# Mutating a nanobody against a DUF86 domain-containing protein

The starting design was a nanobody (VHH) modelled against a largely helical patch of a DUF86 domain-containing protein from Methanoregula sp. All structures and binding outcomes here were computed, and none was measured in an assay.

Target sequence: MSGRNTLELIHGILTEITKVSRLIEGYQYEDFYRDEQTYTMVTGCIRNLDTMARQMPTIIQVKYALLPWKELAALEEEVAHADTVTRPGVIWRICTETLPRIQPLVENLIEELEK

Starting nanobody: QVQLVESGGGSVQAGGSLRLSCAASGSISSIFLMAWFRQAPGKGREGVAVIFKGKPIYDAVKGRFTISQDNAKNTLYLQMNSLKPEDTAMYYCAATTRRSISGGVNDAEEYDYWGQGTQVTVSS

Here is the predicted structure of the unmutated complex.
């Protein structure tokens, strides 16, 4: 895998994380739970994150092991394993806890690669 | 059915500003996403900015372009500042009424309605 394709995938990951942050800005869980349109958009972003993480070559994942590639590649499975009652809460935790923790790691990696 | 008409394009020196407008008509209450795209010669259409329920959710030209809406006038705007020659392109307004989006909000394939475009030319 060329370094160019890797950087494009990493930028794509940051783009999806940023979209989620903007979509839920100012929301509490009750706002998110009741907003079908925002819920649909967030679910799509999570699917895109999973897809891009799965496309990342294993060699790159090992080289940049500070990023939780396996966690990103498991997001869709985590959502799918939740039942209908608990699924919105699982998605909300991804949006408010998981992705904010990962975002600075992605930003730092982009910064390192663009030096 | 949604109709989109862009305006505000033109020629400008590098460092200048332009504001693009997109007037929407028809079944506009059905619109799920609106966006600006651009296409430079020999390239595909590139997503520039996307707005969702009044919130800008995507921006390819960080800090220089601002997407906004005036719902009273059913008009989408793109404020373009600090223009560079590489911003030279045909700019398109786009909308989709589909609520199930399989790709990214910046992918042209997700948009069903397009204006005819307005040319922006930035000279050095």
């Amino acid at each position: 895998m060329s370094g160019r394709n890797t950087l494009e995938l990493i930028h794509g990951i940051l783009t999806e994380i940023t979209k989620v942050s903007r979509l839920i800005e100012g929301y509490q869980y009750e706002d998110f739970y009741r907003d079908e349109q925002t819920y649909t958009m967030v679910t799509g972003c999570i699917r895109n994150l999973d897809t891009m993480a799965r496309q990342m070559p294993t060699i790159i994942q090992v080289k940049y092991a500070l990023l939780p590639w396996k966690e990103l590649a498991a997001l869709e499975e985590e959502v799918a394993h939740a039942d209908t009652v608990t699924r919105p809460g699982v998605i909300w935790r991804i949006c408010t806890e998981t992705l904010p923790r990962i975002q600075p790691l992605v930003e730092n990696l982009i910064e390192e690669l663009e030096k | 059915q949604v109709q989109l008409v862009e305006s505000g394009g033109g020629s400008v020196q590098a460092g200048g500003s332009l504001r693009l407008s997109c007037a929407a008509s028809g079944s506009i209450s059905s619109i799920f996403l609106m966006a600006w795209f651009r296409q430079a010669p020999g390239k595909g259409r590139e997503g520039v900015a996307v707005i969702f329920k009044g919130k800008p959710i995507y921006d390819a030209v960080k800090g220089r372009f601002t997407i906004s809406q005036d719902n009273a006038k059913n008009t989408l705007y793109l404020q373009m500042n600090s223009l560079k020659p590489e911003d030279t392109a045909m700019y398109y307004c786009a909308a989709t009424t589909r609520r199930s989006i399989s790709g990214g909000v910046n992918d042209a394939e997700e948009y069903d309605y397009w204006g005819q475009g307005t040319q922006v030319t930035v000279s050095s």

Residues are numbered sequentially along each chain, without an antibody numbering scheme.

The nanobody's CDR2 supplied much of the interface. Its F52 lay against target residues L23, Q37, T38 and M41, while its K53 formed a salt bridge with the target's D35 and leaned on Q37. In the same loop, K55 hydrogen-bonded to the backbone of the target's L23, I57 rested against that leucine, and Y58 met the target's T15. From CDR1, F32 covered the target's Q37 and M41. From CDR3, V105 sat against the target's K19 and N106 hydrogen-bonded to it.

Each variant was made from, and compared with, the template, meaning the best design up to that point. All mutations were in the nanobody.

## F32V

F32V, in CDR1, made predicted binding much weaker. The phenylalanine had covered the target's Q37 and M41, and with valine the nanobody could no longer be placed reliably. Valine is short and branches next to the backbone, so it may have lacked the reach or shape this site needed.

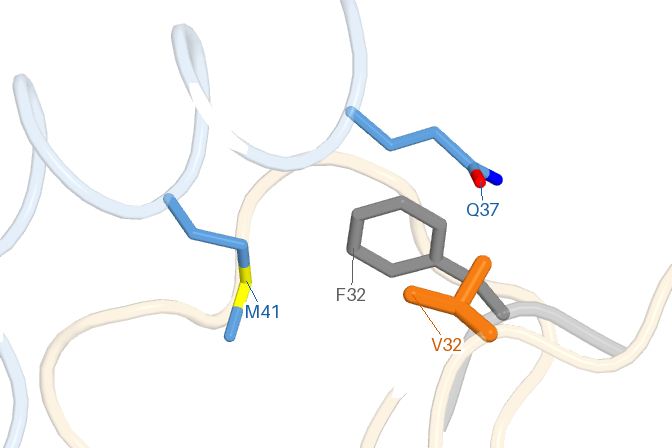
F32V near target Q37 and M41, with the old side chain gray, the new one orange and target residues blue, as in the other close-ups. Only one of the repeated predictions is pictured each time, with dashes for its possible hydrogen bonds; the description keeps to bonds found in a majority of the models.

## K53S

With K53S in CDR2, predicted binding was far weaker. The lysine had paired with the target's D35 and lain along Q37, whereas the variant had no dependable binding mode. Serine offers neither a positive charge nor a long stem, so an anchor was probably lost.

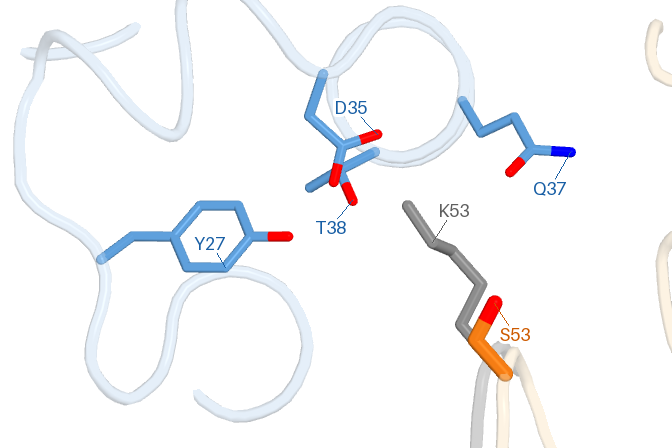
K53S with target Y27, D35, Q37 and T38, the variant laid onto the earlier design's pose.

## V105E

V105E, in CDR3, left predicted binding about the same. Glutamate kept valine's contact with the target's K19 and added a salt bridge to it, and the nanobody's I57 also came against K19. An exposed ion pair often only repays the cost of displacing water, which could explain the even result. The template kept valine.

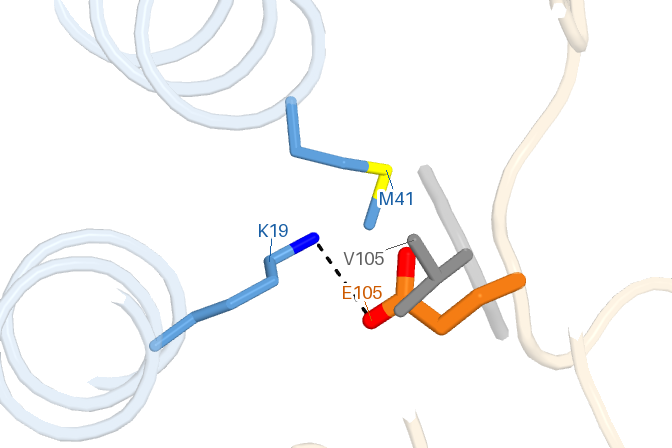
V105E beside target K19 and M41.

## R99P

The CDR3 mutation R99P gave stronger predicted binding. Arginine had only grazed the target's Q37 and T40, and proline made no consistent contact at this stage, so direct interactions did not explain the gain. Proline restricts the backbone and may have favored a useful loop shape. This variant became the template.

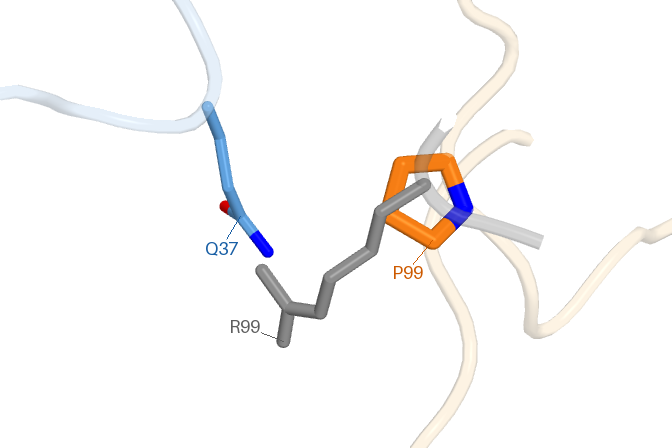
R99P near target Q37.

## G103S

Predicted binding was weaker with G103S in CDR3. Glycine had brushed the target's N48, while serine made no lasting contact, although the nanobody's I101 now rested on the target's T40. Glycine permits backbone angles that other residues resist, and the loop may have relied on that freedom.

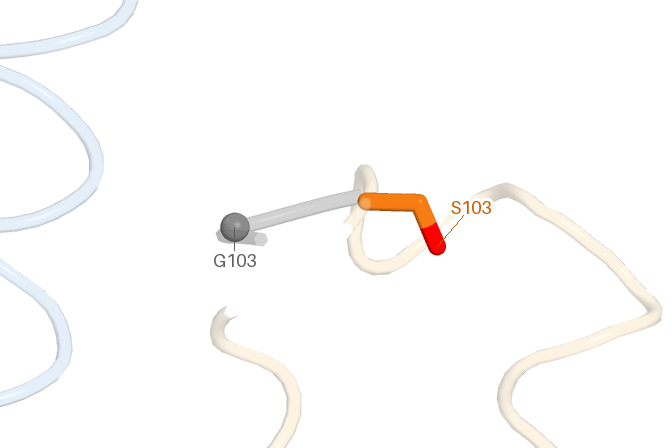
G103S, with the old binder laid onto the new pose and no target residue close enough to draw.

## V105I

V105I, in CDR3, weakened predicted binding. Isoleucine lay against the target's K19 just as valine had, so the contacts offered no clear reason. Since the longer glutamate had been tolerated, size alone was an unlikely cause, and extra bulk on a branched side chain may have fitted awkwardly.

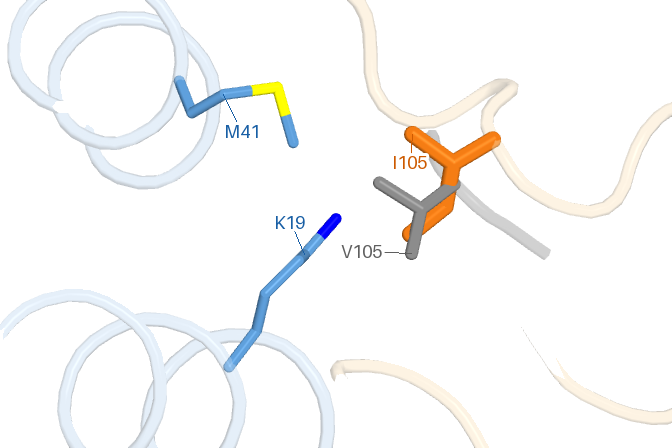
V105I beside target K19 and M41.

## S100R, G103Y and N106H

Together, the CDR3 mutations S100R, G103Y and N106H made predicted binding weaker. Arginine lost serine's faint contact with the target's T40, and tyrosine only skimmed N48, as glycine had. N106 no longer held the target consistently in this template, and histidine there just reached T15. The nanobody's I101 gained contact with the target's M41. The larger side chains thus added little, though no single mutation could be blamed.

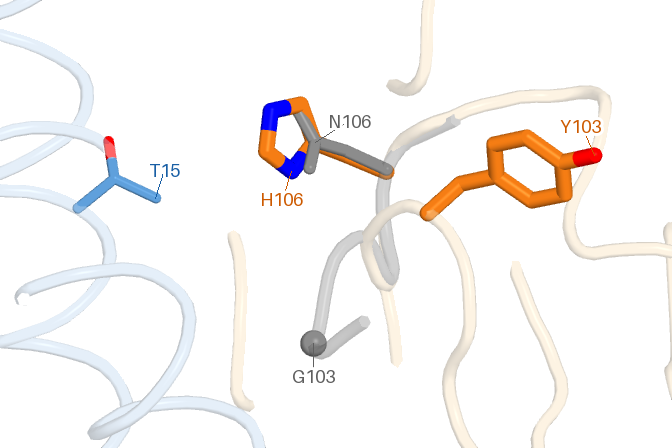
G103Y and N106H with target T15, the old binder laid onto the new pose.

## I101R

Predicted binding was essentially unchanged by I101R in CDR3. A marginal contact with the target's R47 became a hydrogen bond involving the backbone. Any benefit may have been offset by arginine's flexibility or by bringing like charges near each other. The template retained isoleucine.

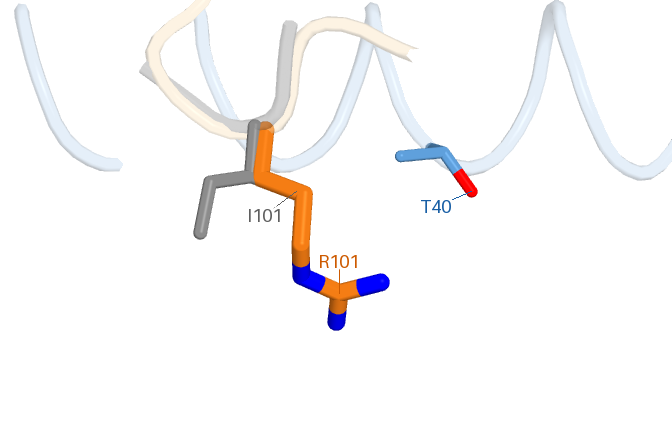
I101R near target T40.

## F52W

F52W, in CDR2, led to much weaker predicted binding. In the template, phenylalanine nestled among the target's L23, Q37 and M41, but the tryptophan variant had no trustworthy placement. The larger double ring probably overfilled a site that already suited phenylalanine.

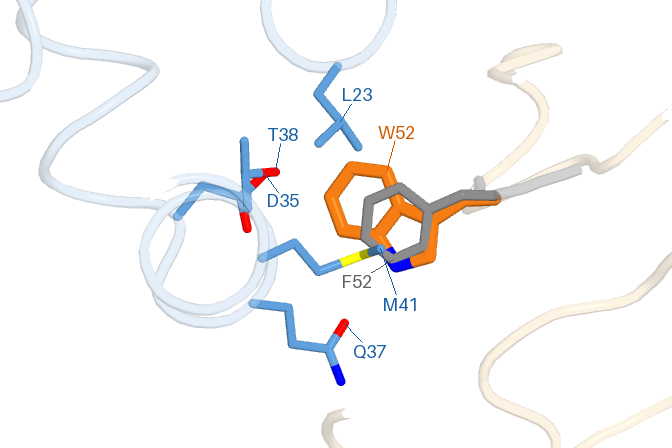
F52W among target L23, D35, Q37, T38 and M41.

## S100Y

Predicted binding became far weaker with S100Y in CDR3. Serine had only lightly met the target's T40, yet with tyrosine the model could not settle on a binding mode. A residue that makes little contact can still have little room, and the ring may have crowded the target or distorted the loop.

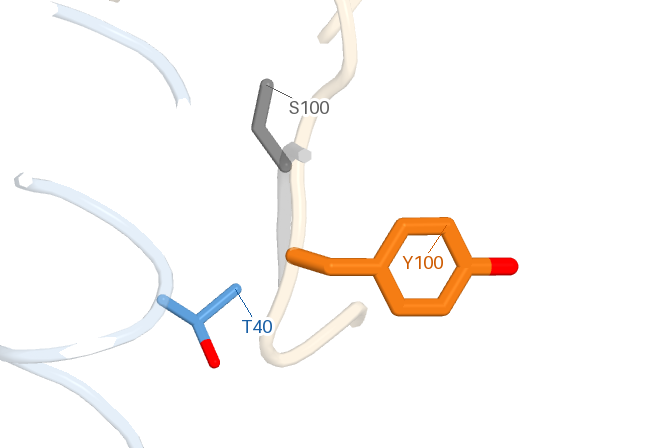
S100Y near target T40, the variant laid onto the earlier design's pose.

## F32L, I101R and E109A

Combining F32L in CDR1 with I101R and E109A in CDR3 strengthened predicted binding. Leucine kept phenylalanine's contact with the target's Q37 but gave up M41. Arginine again brought a backbone hydrogen bond with the target's R47, and position 109 had no regular contact as either glutamate or alanine.

I101R had been neutral alone, so the gain probably involved the other mutations or the combination. Position 32 evidently did not require a ring, and leucine may have supplied reach that valine lacked. All three mutations entered the template.

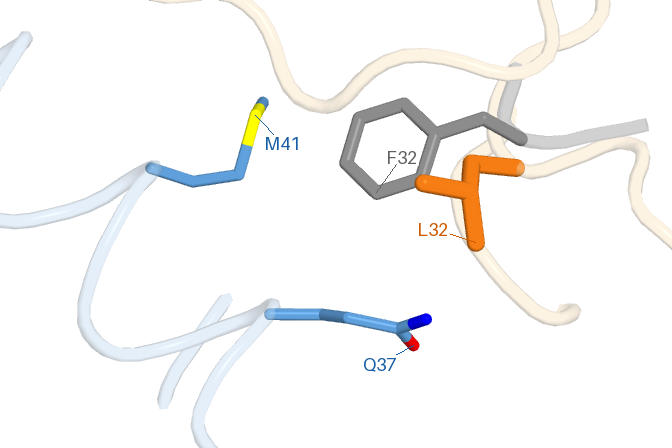
F32L beside target Q37 and M41.

## L33M

With L33M in CDR1, predicted binding was stronger. Both leucine and methionine only grazed the target's M41, leaving the gain unexplained by contacts. The flexible, unbranched methionine may have fitted better among the neighboring loops. It was carried forward into the template.

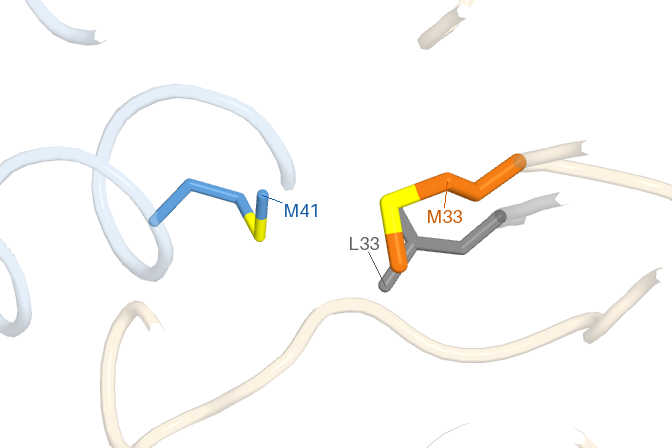
L33M near target M41.

## I57Y, P99N and S100L

I57Y in CDR2, with P99N and S100L in CDR3, made predicted binding much weaker. By now, I57 lay against the target's K19, R22 and L23, P99 sat against Q37, T40 and M41, and S100 brushed T40 and M41. The variant could not be positioned with confidence. Crowding at 57 or 100 and the loss of proline's rigid, nonpolar ring were all plausible causes that could not be separated.

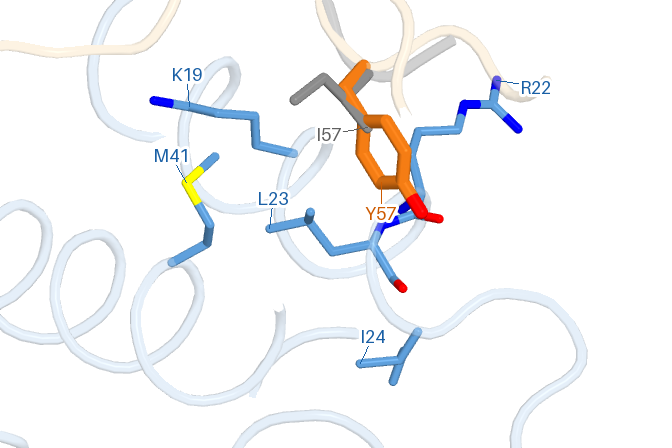
I57Y with target K19, R22, L23, I24 and M41, the variant laid onto the earlier design's pose.

## P56D, Y58N and G103R

Predicted binding was far weaker when P56D and Y58N in CDR2 were combined with G103R in CDR3. Aspartate, like proline, only skimmed the target's R22. Asparagine gave up tyrosine's contact with T15 for faint ones with T18 and R22. The template's G103 had a backbone hydrogen bond with the target's K19, which vanished with arginine, as did the one between the nanobody's S102 and the target's N48. Both loops lost interactions, and either could have driven the decline.

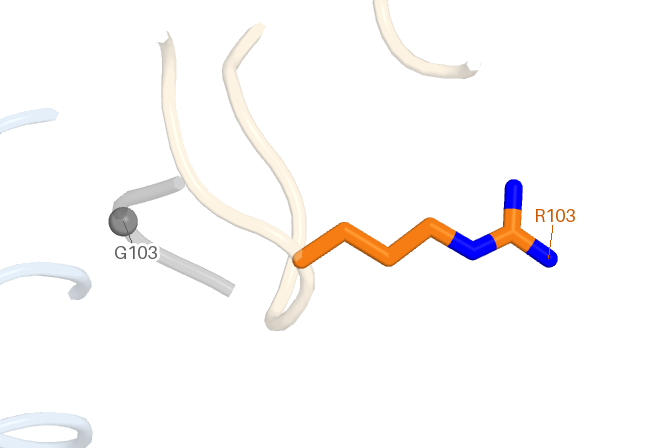
G103R, with the old binder laid onto the new pose and no target residue near enough to show.

## P56T, P99S and G103S

A variant carrying P56T in CDR2 and P99S and G103S in CDR3 showed weaker predicted binding. Threonine remained at the fringe of the target's R22. Serine at 99 kept only a trace of contact with T40, where proline had met Q37, T40 and M41. The backbone hydrogen bonds from positions 102 and 103 to the target's N48 and K19 again disappeared. Both variants that lost them had replaced G103, suggesting a role in shaping the loop, although both had also replaced P56.

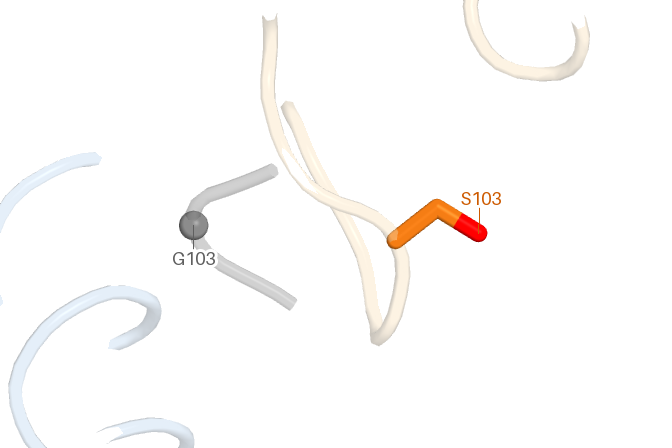
G103S, with the old binder laid onto the new pose and no target residue within drawing range.

## S100I

On its own, S100I in CDR3 weakened predicted binding. Serine had brushed the target's T40 and M41, whereas isoleucine brushed only M41, and the neighboring P99 lost its hold on that methionine. As with tyrosine, added bulk seemed to disturb how the loop sat.

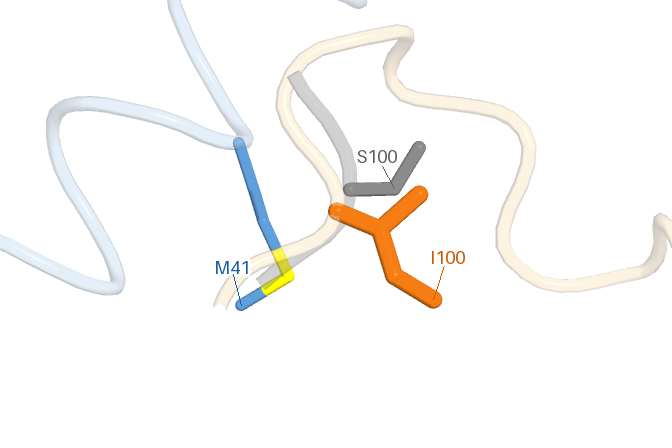
S100I near target M41.

## M33I

M33I, in CDR1, gave weaker predicted binding. Isoleucine actually made fuller contact with the target's M41 than methionine had, so closer contact did not account for the result. Methionine had now outperformed both leucine and isoleucine, which suggested that an unbranched chain suited this position.

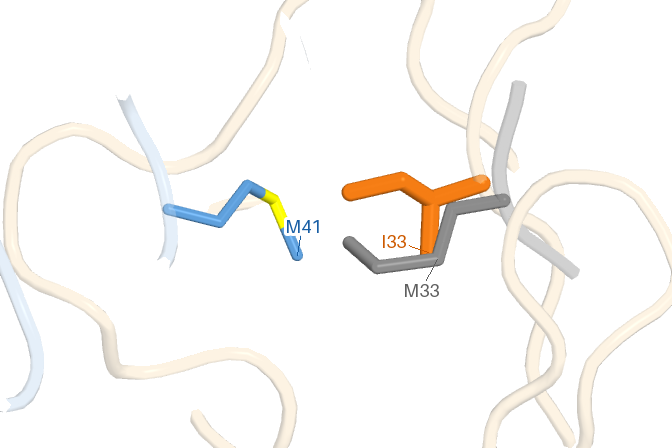
M33I beside target M41.

## L32K

Predicted binding was weaker with L32K in CDR1. Lysine only grazed the target's Q37, on which leucine had rested. Elsewhere, the nanobody's F52 lost contact with the target's T38, K53 lost a hydrogen bond to Q37, and P99 lost contact with T40. A flexible, charged residue here appeared to loosen the surrounding interface.

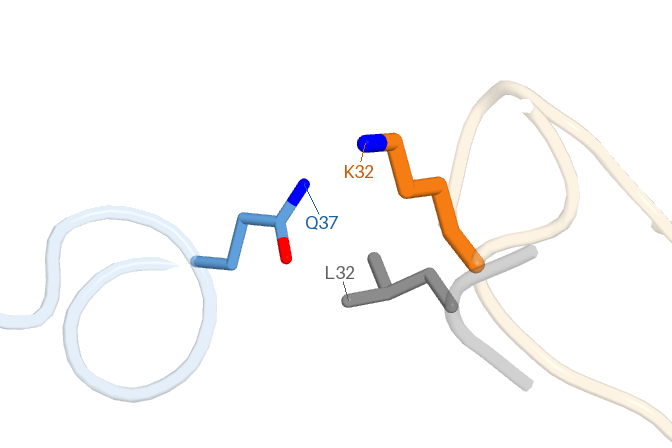
L32K beside target Q37.

## The resulting design

The best design overall was the template established by L33M, carrying F32L, L33M, R99P, I101R and E109A. Its predicted binding was much stronger than that of the starting nanobody, and its interface was modelled with confidence.

Final nanobody: QVQLVESGGGSVQAGGSLRLSCAASGSISSILMMAWFRQAPGKGREGVAVIFKGKPIYDAVKGRFTISQDNAKNTLYLQMNSLKPEDTAMYYCAATTRPSRSGGVNDAAEYDYWGQGTQVTVSS

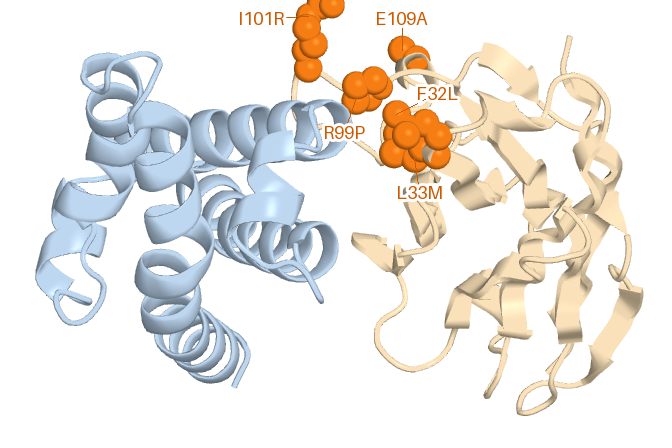
The whole final complex, with the target pale blue, the nanobody pale orange and side chains that differ from the start as orange spheres.

## What this target wants from a binder

The predictions favored closely fitted nonpolar side chains around the target's L23, Q37, T38, T40 and M41. The nanobody supplied these with phenylalanine at 52, proline at 99 and leucine at 32, with a flexible methionine at 33 on the periphery. Beside them, lysine at 53 paired with the target's D35 and hydrogen-bonded to Q37.

Along the target helix bearing T15, K19, R22 and L23, the nanobody's I57, Y58 and V105 provided further packing, and K55 hydrogen-bonded to the backbone of the target's L23 and E25. Of these, only position 105 was tested alone, and it accepted glutamate without gain. In CDR3, the predictions favored a small serine at 100 and glycine at 103, with R101, S102 and G103 making backbone hydrogen bonds to the target's R47, N48 and K19, respectively.

The models argued against valine or lysine at 32, isoleucine at 33 or 105, tryptophan at 52, serine at 53, bulk at 100 and replacing G103. Overall, fit and loop shape appeared to matter more for predicted binding than a larger side chain or an added contact.